Designing a minibinder for a Lentisphaerota nucleotidyltransferase family protein

Target sequence: MMENGIKPAIFKHLEVYGVPFVVIGGHAVNYYGFVRATEDVDIVFLRTPASEKKLFQALQEIHASWISNEVDPDTGYEKEIPVSMGFLESNHLMMLNTDLGYLDIFDFIPGFPEISTEELFDTAENYRGTKIVSLEWLKKIKSASGRSKDLEDLKNLP

Starting binder sequence: KLVNPEEMRKKLKEILPGLEKEIDEIIEELKEEPESFNELYEMLRNLMMKLMELIKDEPLSEKQKKKFEEFKREFVYKPLFEMIDELKKRRR

Co-folded model of the target and the binder:
């Protein structure tokens, strides 16, 4: 858990590669003291030509892949396609399988496509070198969602 | 459907009387069935950018501001989050 000084290995990996990101979603909820199971690592990525190259290198090292709509006739499952630079450059939301678990990368604020992601970075908290979305923004995102799970998180956040 | 342009048109005209022509132009750019998350995102972002430009010089009442927030939640935030959930379910 974030508050116990243990953080997901994927954060450290991205930090080693110099990838600029802010933690959102379930791990941010855990940081603010409402601990519950979460499988996904959700981040907002600050996209620039330089950060794209760093992200690509980080993702290649952990064998990141995405799931296409095409079914592999040999396996009967949807095809997993390794992340390419072209995919990274052209997708605002990347939902990835990696050696370090599931990673969902947004280049926008979920629910607020009109607001610059710099708003999250400028207001983020720093916990042991990891940027965590502010409580105010975390609440805004969950309120905008309206999903029952997110409304439950809102009730339990300080 | 994730996107309902006619319902959006109706709601926006209720919120912003006098801007019907501009609302019609903005709504005409929408597709009911975007083919991907990227297309949905770009379409809804463009919608919001145009709406914010449309109203930047309008002194909205508190009632109008509240209804505009309700519009954003219903027609912009909800479809985006619904598609995100659908994509996450497919991964599992």
């Amino acid at each position: 858990m974030m508050e116990n000084g243990i953080k997901p290995a994927i954060f450290k990996h991205l930090e080693v590669y110099g990838v600029p990101f802010v933690v959102i979603g379930g791990h941010a909820v855990n940081y603010y003291g409402f601990v519950r199971a979460t499988e996904d690592v959700d981040i907002v990525f600050l996209r620039t030509p330089a950060s794209e190259k760093k992200l690509f290198q980080a993702l290649q090292e952990i064998h990141a892949s995405w799931i296409s709509n095409e079914v592999d006739p040999d396996t009967g499952y949807e095809k997993e396609i390794p992340v390419s630079m072209g995919f990274l450059e052209s997708n605002h939301l990347m939902m990835l399988n990696t050696d370090l678990g599931y990673l969902d990368i947004f280049d926008f604020i979920p629910g607020f496509p009109e607001i610059s992601t710099e708003e999250l970075f400028d207001t983020a908290e720093n916990y042991r070198g990891t940027k965590i979305v502010s409580l105010e923004w975390l609440k805004k995102i969950k309120s905008a969602s309206g999903r029952s799970k997110d409304l439950e998180d809102l009730k339990n956040l300080p | 459907k994730l996107v309902n342009p006619e319902e959006m048109r109706k709601k926006l005209k209720e919120i912003l009387p006098g801007l019907e022509k501009e609302i019609d132009e903005i709504i005409e750019e929408l597709k009911e069935e975007p083919e991907s998350f990227n297309e949905l995102y770009e379409m809804l972002r463009n919608l919001m950018m145009k709406l914010m430009e449309l109203i930047k010089d309008e002194p909205l009442s508190e009632k109008q501001k509240k209804k505009f927030e309700e519009f954003k939640r219903e027609f912009v935030y909800k479809p985006l989050f619904e598609m995100i959930d659908e994509l996450k379910k497919r991964r599992r």

Binding was never measured; every structure and outcome here is a computed prediction.

Could you help me understand how R90N affects the binder's recognition of the target?

Prediction: Recognition looks essentially the same. R90, in the binder's fourth helix, hydrogen bonds to target N69 and forms a salt bridge with target E78. The shorter, neutral asparagine holds neither, which suggests these contacts contribute little. The starting design remains the running best.

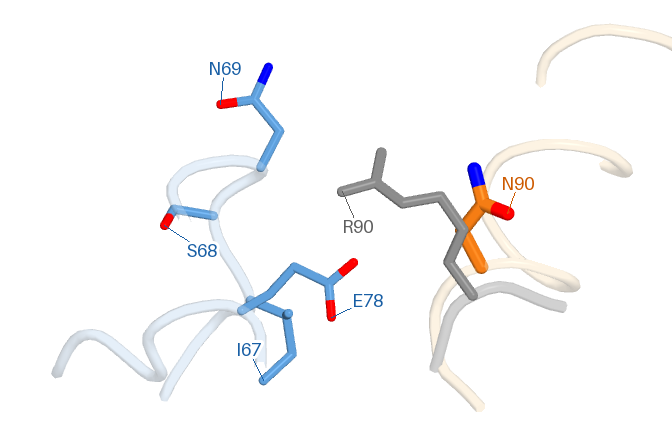
R90N near target I67, S68, N69 and E78, with the old side chain gray, the new one orange and target residues blue. Dashes in these pictures mark polar contacts in a single prediction; the text follows the consensus of the predictions, so the two can differ.

After M83E, how well is this binder expected to bind?

Prediction: Probably better than before. Neither methionine nor glutamate at this fourth-helix position makes steady contact with the target, and binder R90 loses its salt bridge to target E78. The contacts do not explain the gain. M83E is carried forward into the running best.

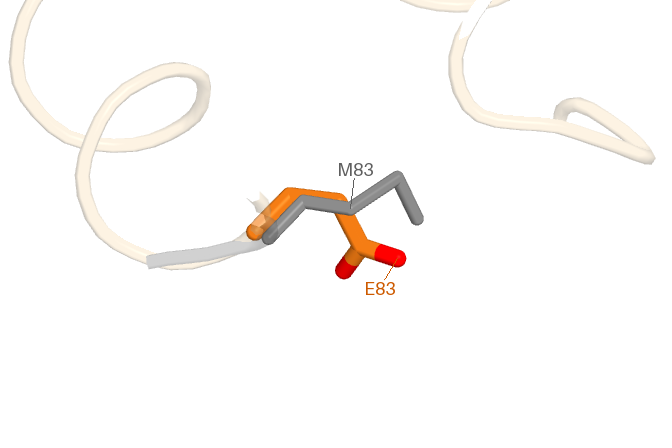
M83E, with no target residue close enough to draw.

Does R73Q leave the target bound more firmly in the model than the running best does?

Prediction: No, just as firmly. In the fourth helix, arginine hydrogen bonds to the backbone of target S143. Glutamine bonds instead to the backbone of neighbouring A144 and rests against that residue, apparently an even trade. Binder R92 also gains a salt bridge to target D40. The running best stands.

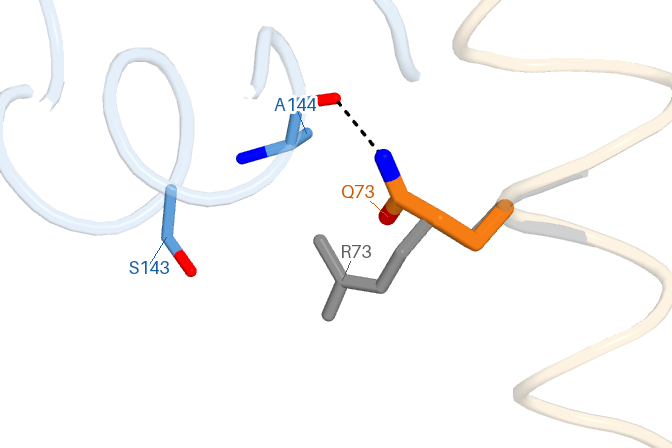
R73Q beside target S143 and A144.

Would L87I make the binder better?

Prediction: Probably not; it looks worse. Both side chains lie against target M95, and contacts even appear elsewhere, including one between binder I84 and M95, so the contacts do not account for the decline. Isoleucine branches close to the backbone and may suit this part of the fourth helix less well. Leucine stays.

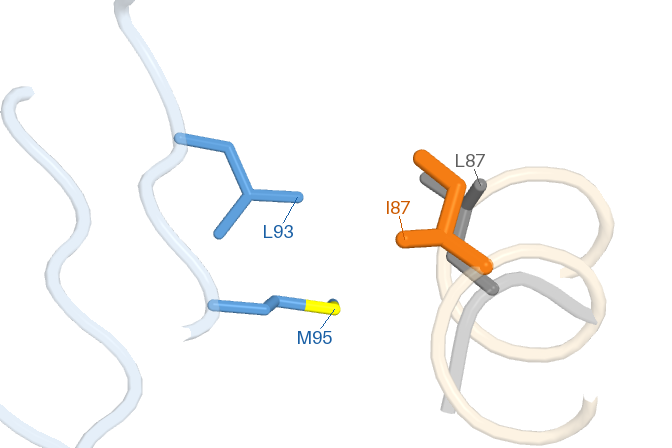
L87I beside target L93 and M95.

What does Y77N do to recognition of the target?

Prediction: Recognition improves greatly. The tyrosine, in the fourth helix, lies against target G111, F112 and A144, whereas asparagine touches only G111. Binder K72 now hydrogen bonds to the G111 backbone and forms a salt bridge with target E114. Binder I84 shifts from target F106 to M95, and binder V76 and L80 leave target P113. Removing the bulky ring may let the helix settle more favorably against this target loop. Y77N joins the running best.

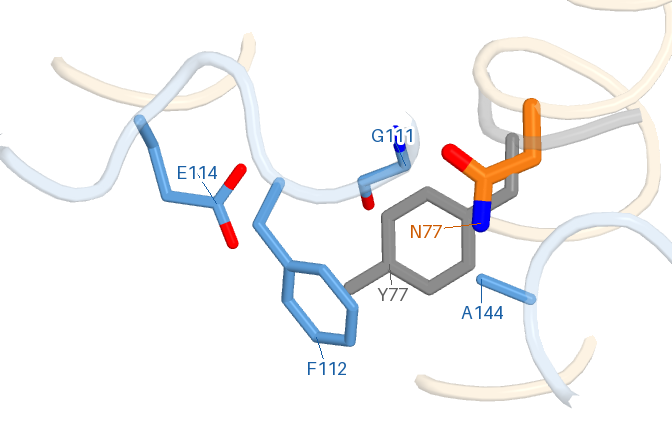
Y77N among target G111, F112, E114 and A144.

How well should the binder bind once it carries F37S?

Prediction: Probably about as well as before. F37, in the third helix, sits against the hydrophobic target residues L93 and F108, while serine only grazes L93. Binder Y41, L80 and I84 gain contacts with target L93, F108 and F106 respectively, which may make up for the missing ring. The running best keeps phenylalanine.

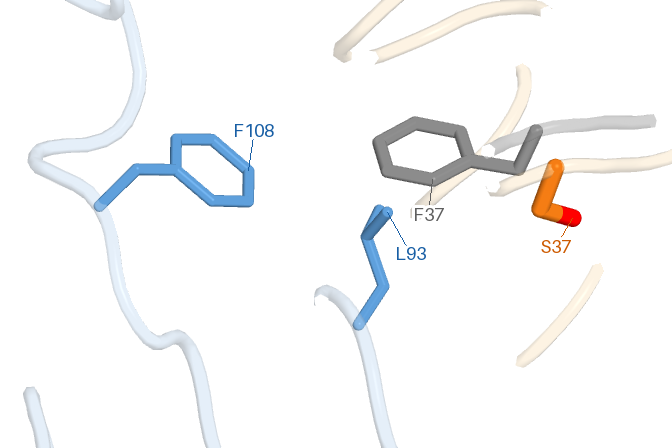
F37S near target L93 and F108.

I'm curious whether E58V gives a firmer predicted hold on the target than the running best has.

Prediction: No, the hold is just as firm. Position 58 lies in a binder loop, where neither glutamate nor valine engages the target consistently, so removing the charge probably matters little to the interface. The replacement is not kept.

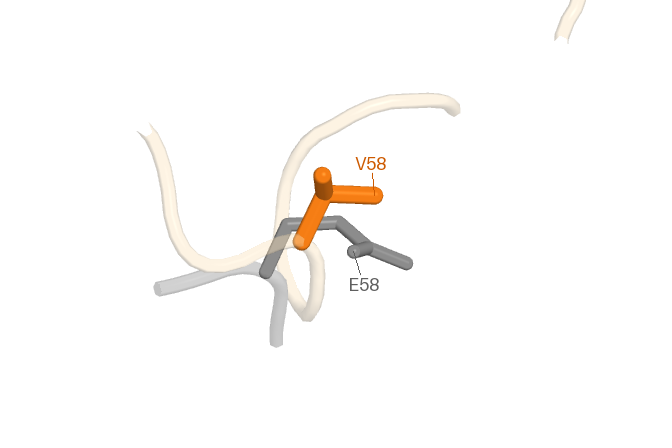
E58V, with no target residue near enough to show.

Would M49V, R73Q, E82D and I84M together make a better binder?

Prediction: Probably, yes. In the third helix, V49 touches target E114 as methionine did. In the fourth, Q73 hydrogen bonds to the backbone of target A144, and D82 forms a salt bridge with target R147, both from positions that had no steady contact. Position 84 trades target M95 for F106 and F108, aromatic rings that a long, flexible methionine can fit against. Binder N77 also gains a hydrogen bond to the target G111 backbone, while binder K88 loses its salt bridge to target D42. No single replacement can take the credit, and all four enter the running best.

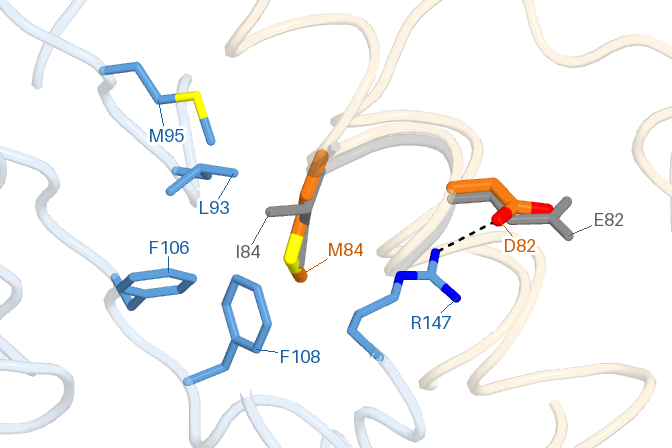
I84M and E82D with target L93, M95, F106, F108 and R147.

How does V49M, which restores the starting residue, affect recognition?

Prediction: Recognition is essentially unchanged. Valine and methionine both lean on target E114, so their difference in length seems unimportant here. This suggests the previous gain came from the other three replacements, singly or together. The running best retains valine.

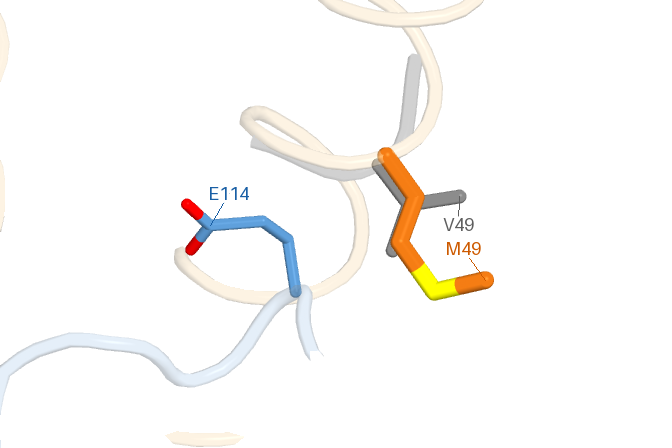
V49M beside target E114.

After K72P, how well is the binder expected to bind?

Prediction: Probably less well than before. The lysine hydrogen bonds to the backbone of target G111 and pairs with negatively charged target E114. Proline can do neither, and binder N77 loses its own bond to G111 as well. The broken polar contacts are a likely cause, although proline may also disturb the fourth helix. Lysine stays.

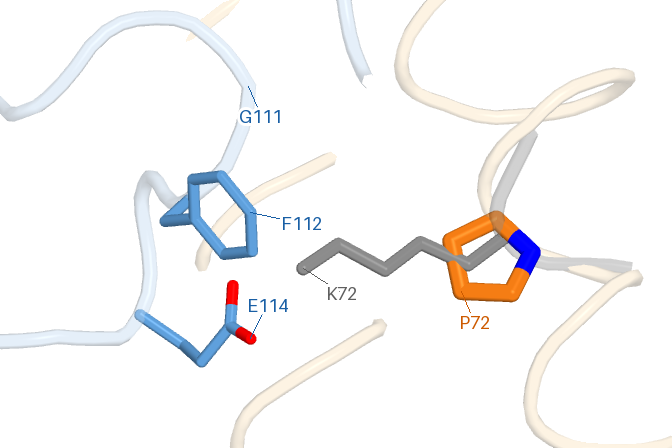
K72P near target G111, F112 and E114.

With N77D, is the target predicted to be held more firmly than by the running best?

Prediction: No, less firmly. Asparagine's amide can donate a hydrogen bond to the backbone of target G111. Aspartate is similar in size but lacks that donor, and only brushes G111 and A144. Binder K72 also loses its salt bridge to target E114, and binder Q73 its bond to target A144. Taken with the tyrosine result, the site seems to prefer a compact, neutral donor. Asparagine is retained.

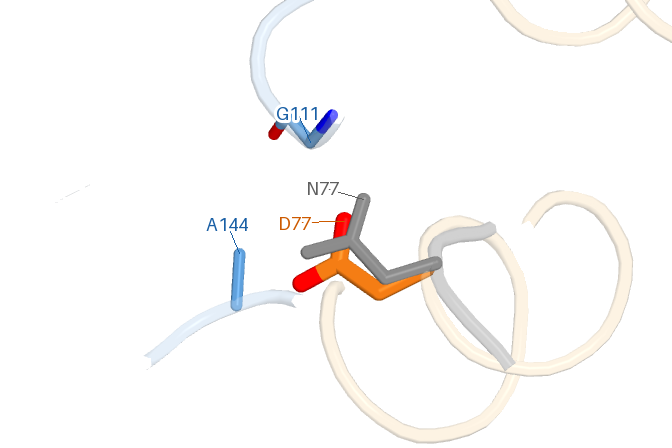
N77D near target G111 and A144.

Would combining F37N, K78L, M84I and R91Y improve the binder?

Prediction: Probably not; it looks worse. N37 gives up the phenylalanine's contacts with target L93 and F108. I84 keeps target F106 but swaps F108 for M95, and L78, like the lysine, hardly reaches target R147. In the binder's terminal loop, Y91 exchanges salt bridges to target D40 and D104 for packing against W66, I67, M95 and L96, plus backbone hydrogen bonds. Binder N77 loses its bond to target G111. Thinner coverage of F108 could matter, but this design cannot separate the causes, and none of its replacements is kept.

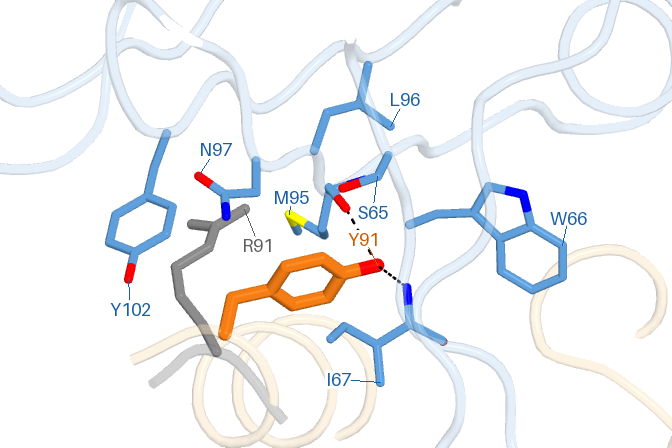
R91Y among target W66, I67, M95, L96 and Y102.

What effect does R90K have on recognition of the target?

Prediction: Recognition stays about the same. In the running best, arginine hydrogen bonds to the backbone of target I67 and lies against I67 and N69. Lysine keeps the charge, still touches I67 and hydrogen bonds to N69 instead. Together with the earlier asparagine, this points to a tolerant position. Arginine remains.

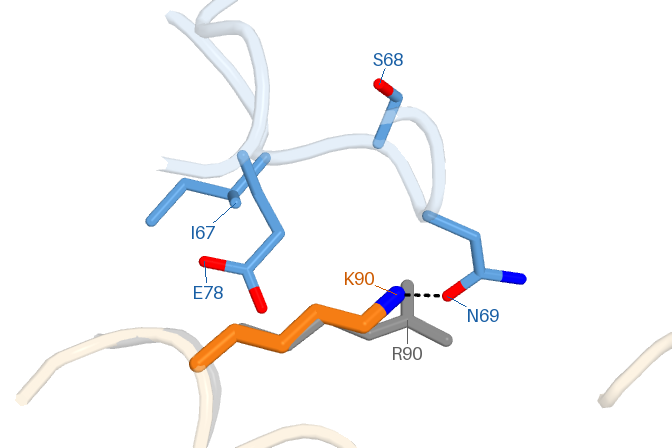
R90K near target I67, S68, N69 and E78.

With R91Y alone, how well should this binder bind?

Prediction: Probably about as well as before. Arginine's salt bridges to target D40 and D104 and its contact with Y102 give way to tyrosine packing against target I67 and M95. Binder R92 takes over the pairing with D104, perhaps compensating, while binder N38 loses a hydrogen bond to target N91. R91Y by itself therefore seems insufficient to explain the decline of the combined design that included it. The running best is unchanged.

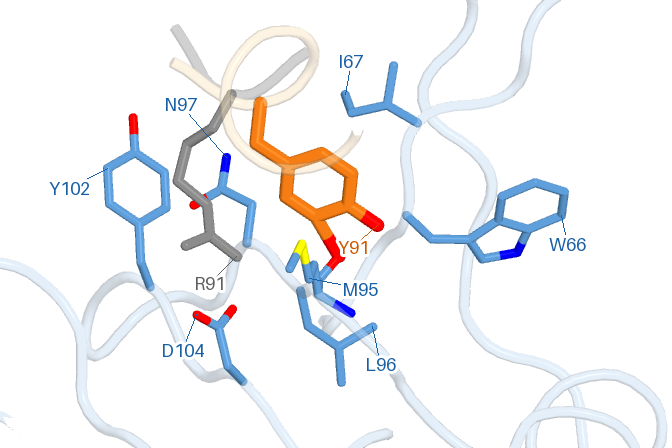
R91Y near target I67, M95, Y102 and D104.

Does R92N tighten the modelled grip on the target relative to the running best?

Prediction: No, the grip is just as firm. This is the binder's C-terminal residue, and both arginine and asparagine only skim target Y102, so there is probably little to lose. Binder R91 picks up contacts with target M95 and the L96 backbone, to no evident benefit. R92N is not adopted.

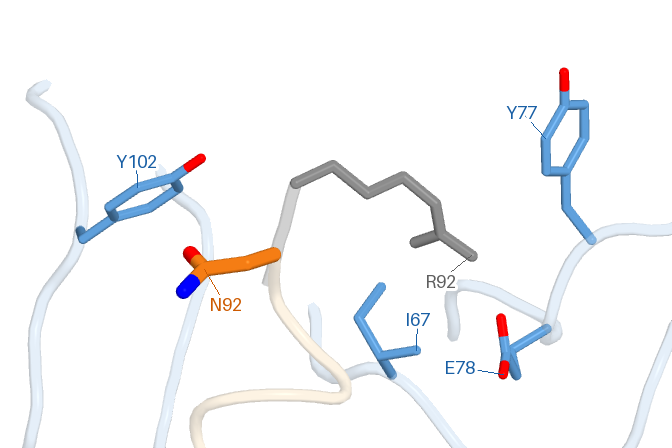
R92N near target I67, Y77, E78 and Y102.

Would N38E make the binder better?

Prediction: Probably not; it looks unchanged. From the third helix, asparagine hydrogen bonds to target N91 and to the backbone of target S90 and H92. Glutamate keeps the H92 bond and lies against N91 and H92. The full set of bonds thus appears dispensable, though the running best keeps asparagine.

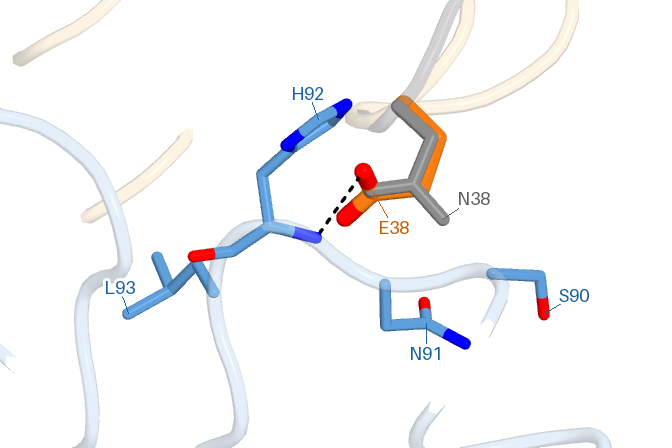
N38E beside target S90, N91, H92 and L93.

How do N38S, K72M, E74S and F81E together affect recognition?

Prediction: Recognition suffers badly. S38 still bonds to target S90 and N91 but loses H92. M72 drops the lysine's links to target G111 and E114, and position 74 has no steady contact before or after. F81, in the fourth helix, nestles against target P110, G111, A144 and S145. Glutamate there bonds to S145 and the G146 backbone and touches R147, but abandons P110, G111 and A144. Binder D82 also loses its salt bridge to target R147, and binder K88 comes close to that like charge. Losing the ring and the lysine plausibly drives the drop, though neither is isolated here. All four are discarded.

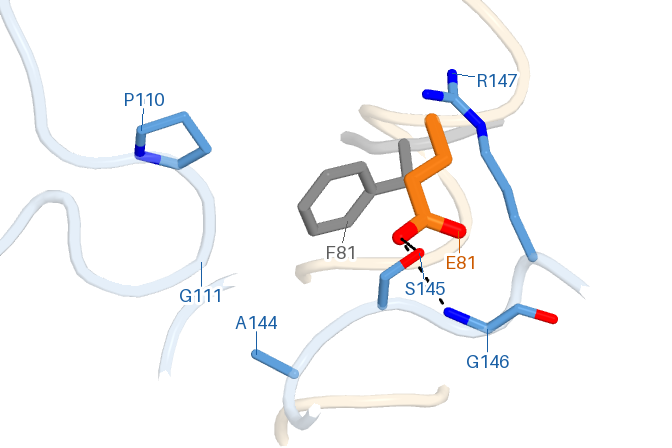
F81E among target P110, G111, A144, S145, G146 and R147.

After M48D, how well is this binder expected to bind?

Prediction: Probably less well than before. Methionine in the third helix offers a neutral surface to target E114. Aspartate still touches E114 but puts one negative charge beside another, and repulsion is the likely penalty. Binder N77 also loses its hydrogen bond to target G111. Methionine stays.

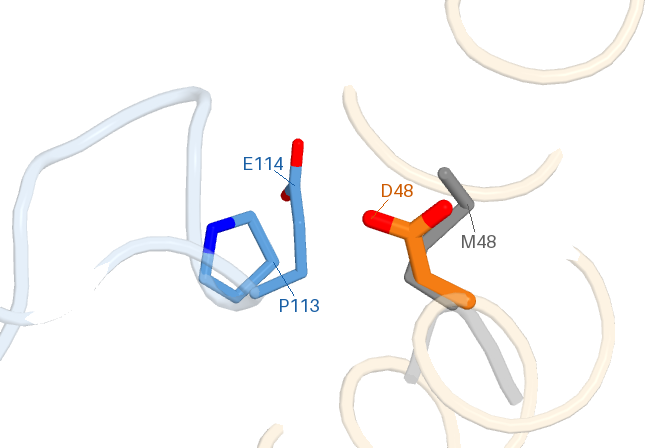
M48D beside target P113 and E114.

The best design overall carries M49V, R73Q, Y77N, E82D, M83E and I84M. It is predicted to bind far better than the starting design, with a confidently modelled interface.

Final binder sequence: KLVNPEEMRKKLKEILPGLEKEIDEIIEELKEEPESFNELYEMLRNLMVKLMELIKDEPLSEKQKKKFEEFKQEFVNKPLFDEMDELKKRRR

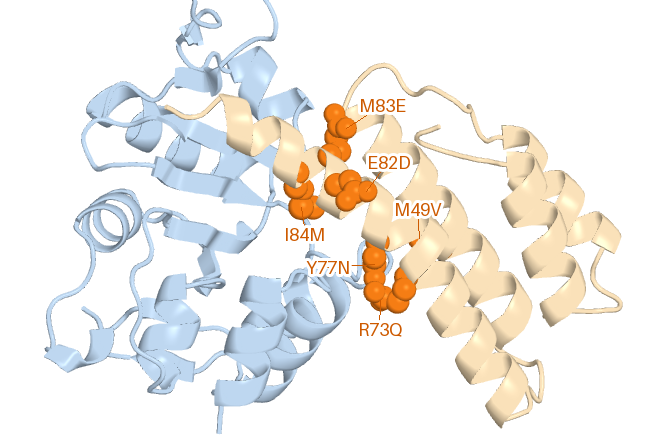
The whole final complex, with the target pale blue, the binder pale orange and side chains that differ from the start as orange spheres.

What does this target want from a binder?

The predictions favor polar partners for the target loop around G111 and E114: a compact, neutral hydrogen bond donor at binder position 77, a lysine at 72 and an uncharged residue at 48. They also favor hydrophobic cover nearby, with leucine at 87 against target M95 and, on the less direct evidence of combined replacements, phenylalanine at 81 against target P110 and A144 and methionine at 84 against target F106 and F108. Glutamate at 83 helps for reasons the contacts leave open.

In the best design, binder D82 and D85 pair with target R147, K88 with target D40, and Y41, E42 and R45 line target H92 and P113, though none of these is tested alone. Binder positions 37, 38, 49, 58, 73 and 90 to 92 tolerate the single replacements tried. The predictions argue against tyrosine or aspartate at 77, proline at 72, isoleucine at 87 and a negative charge at 48 facing target E114.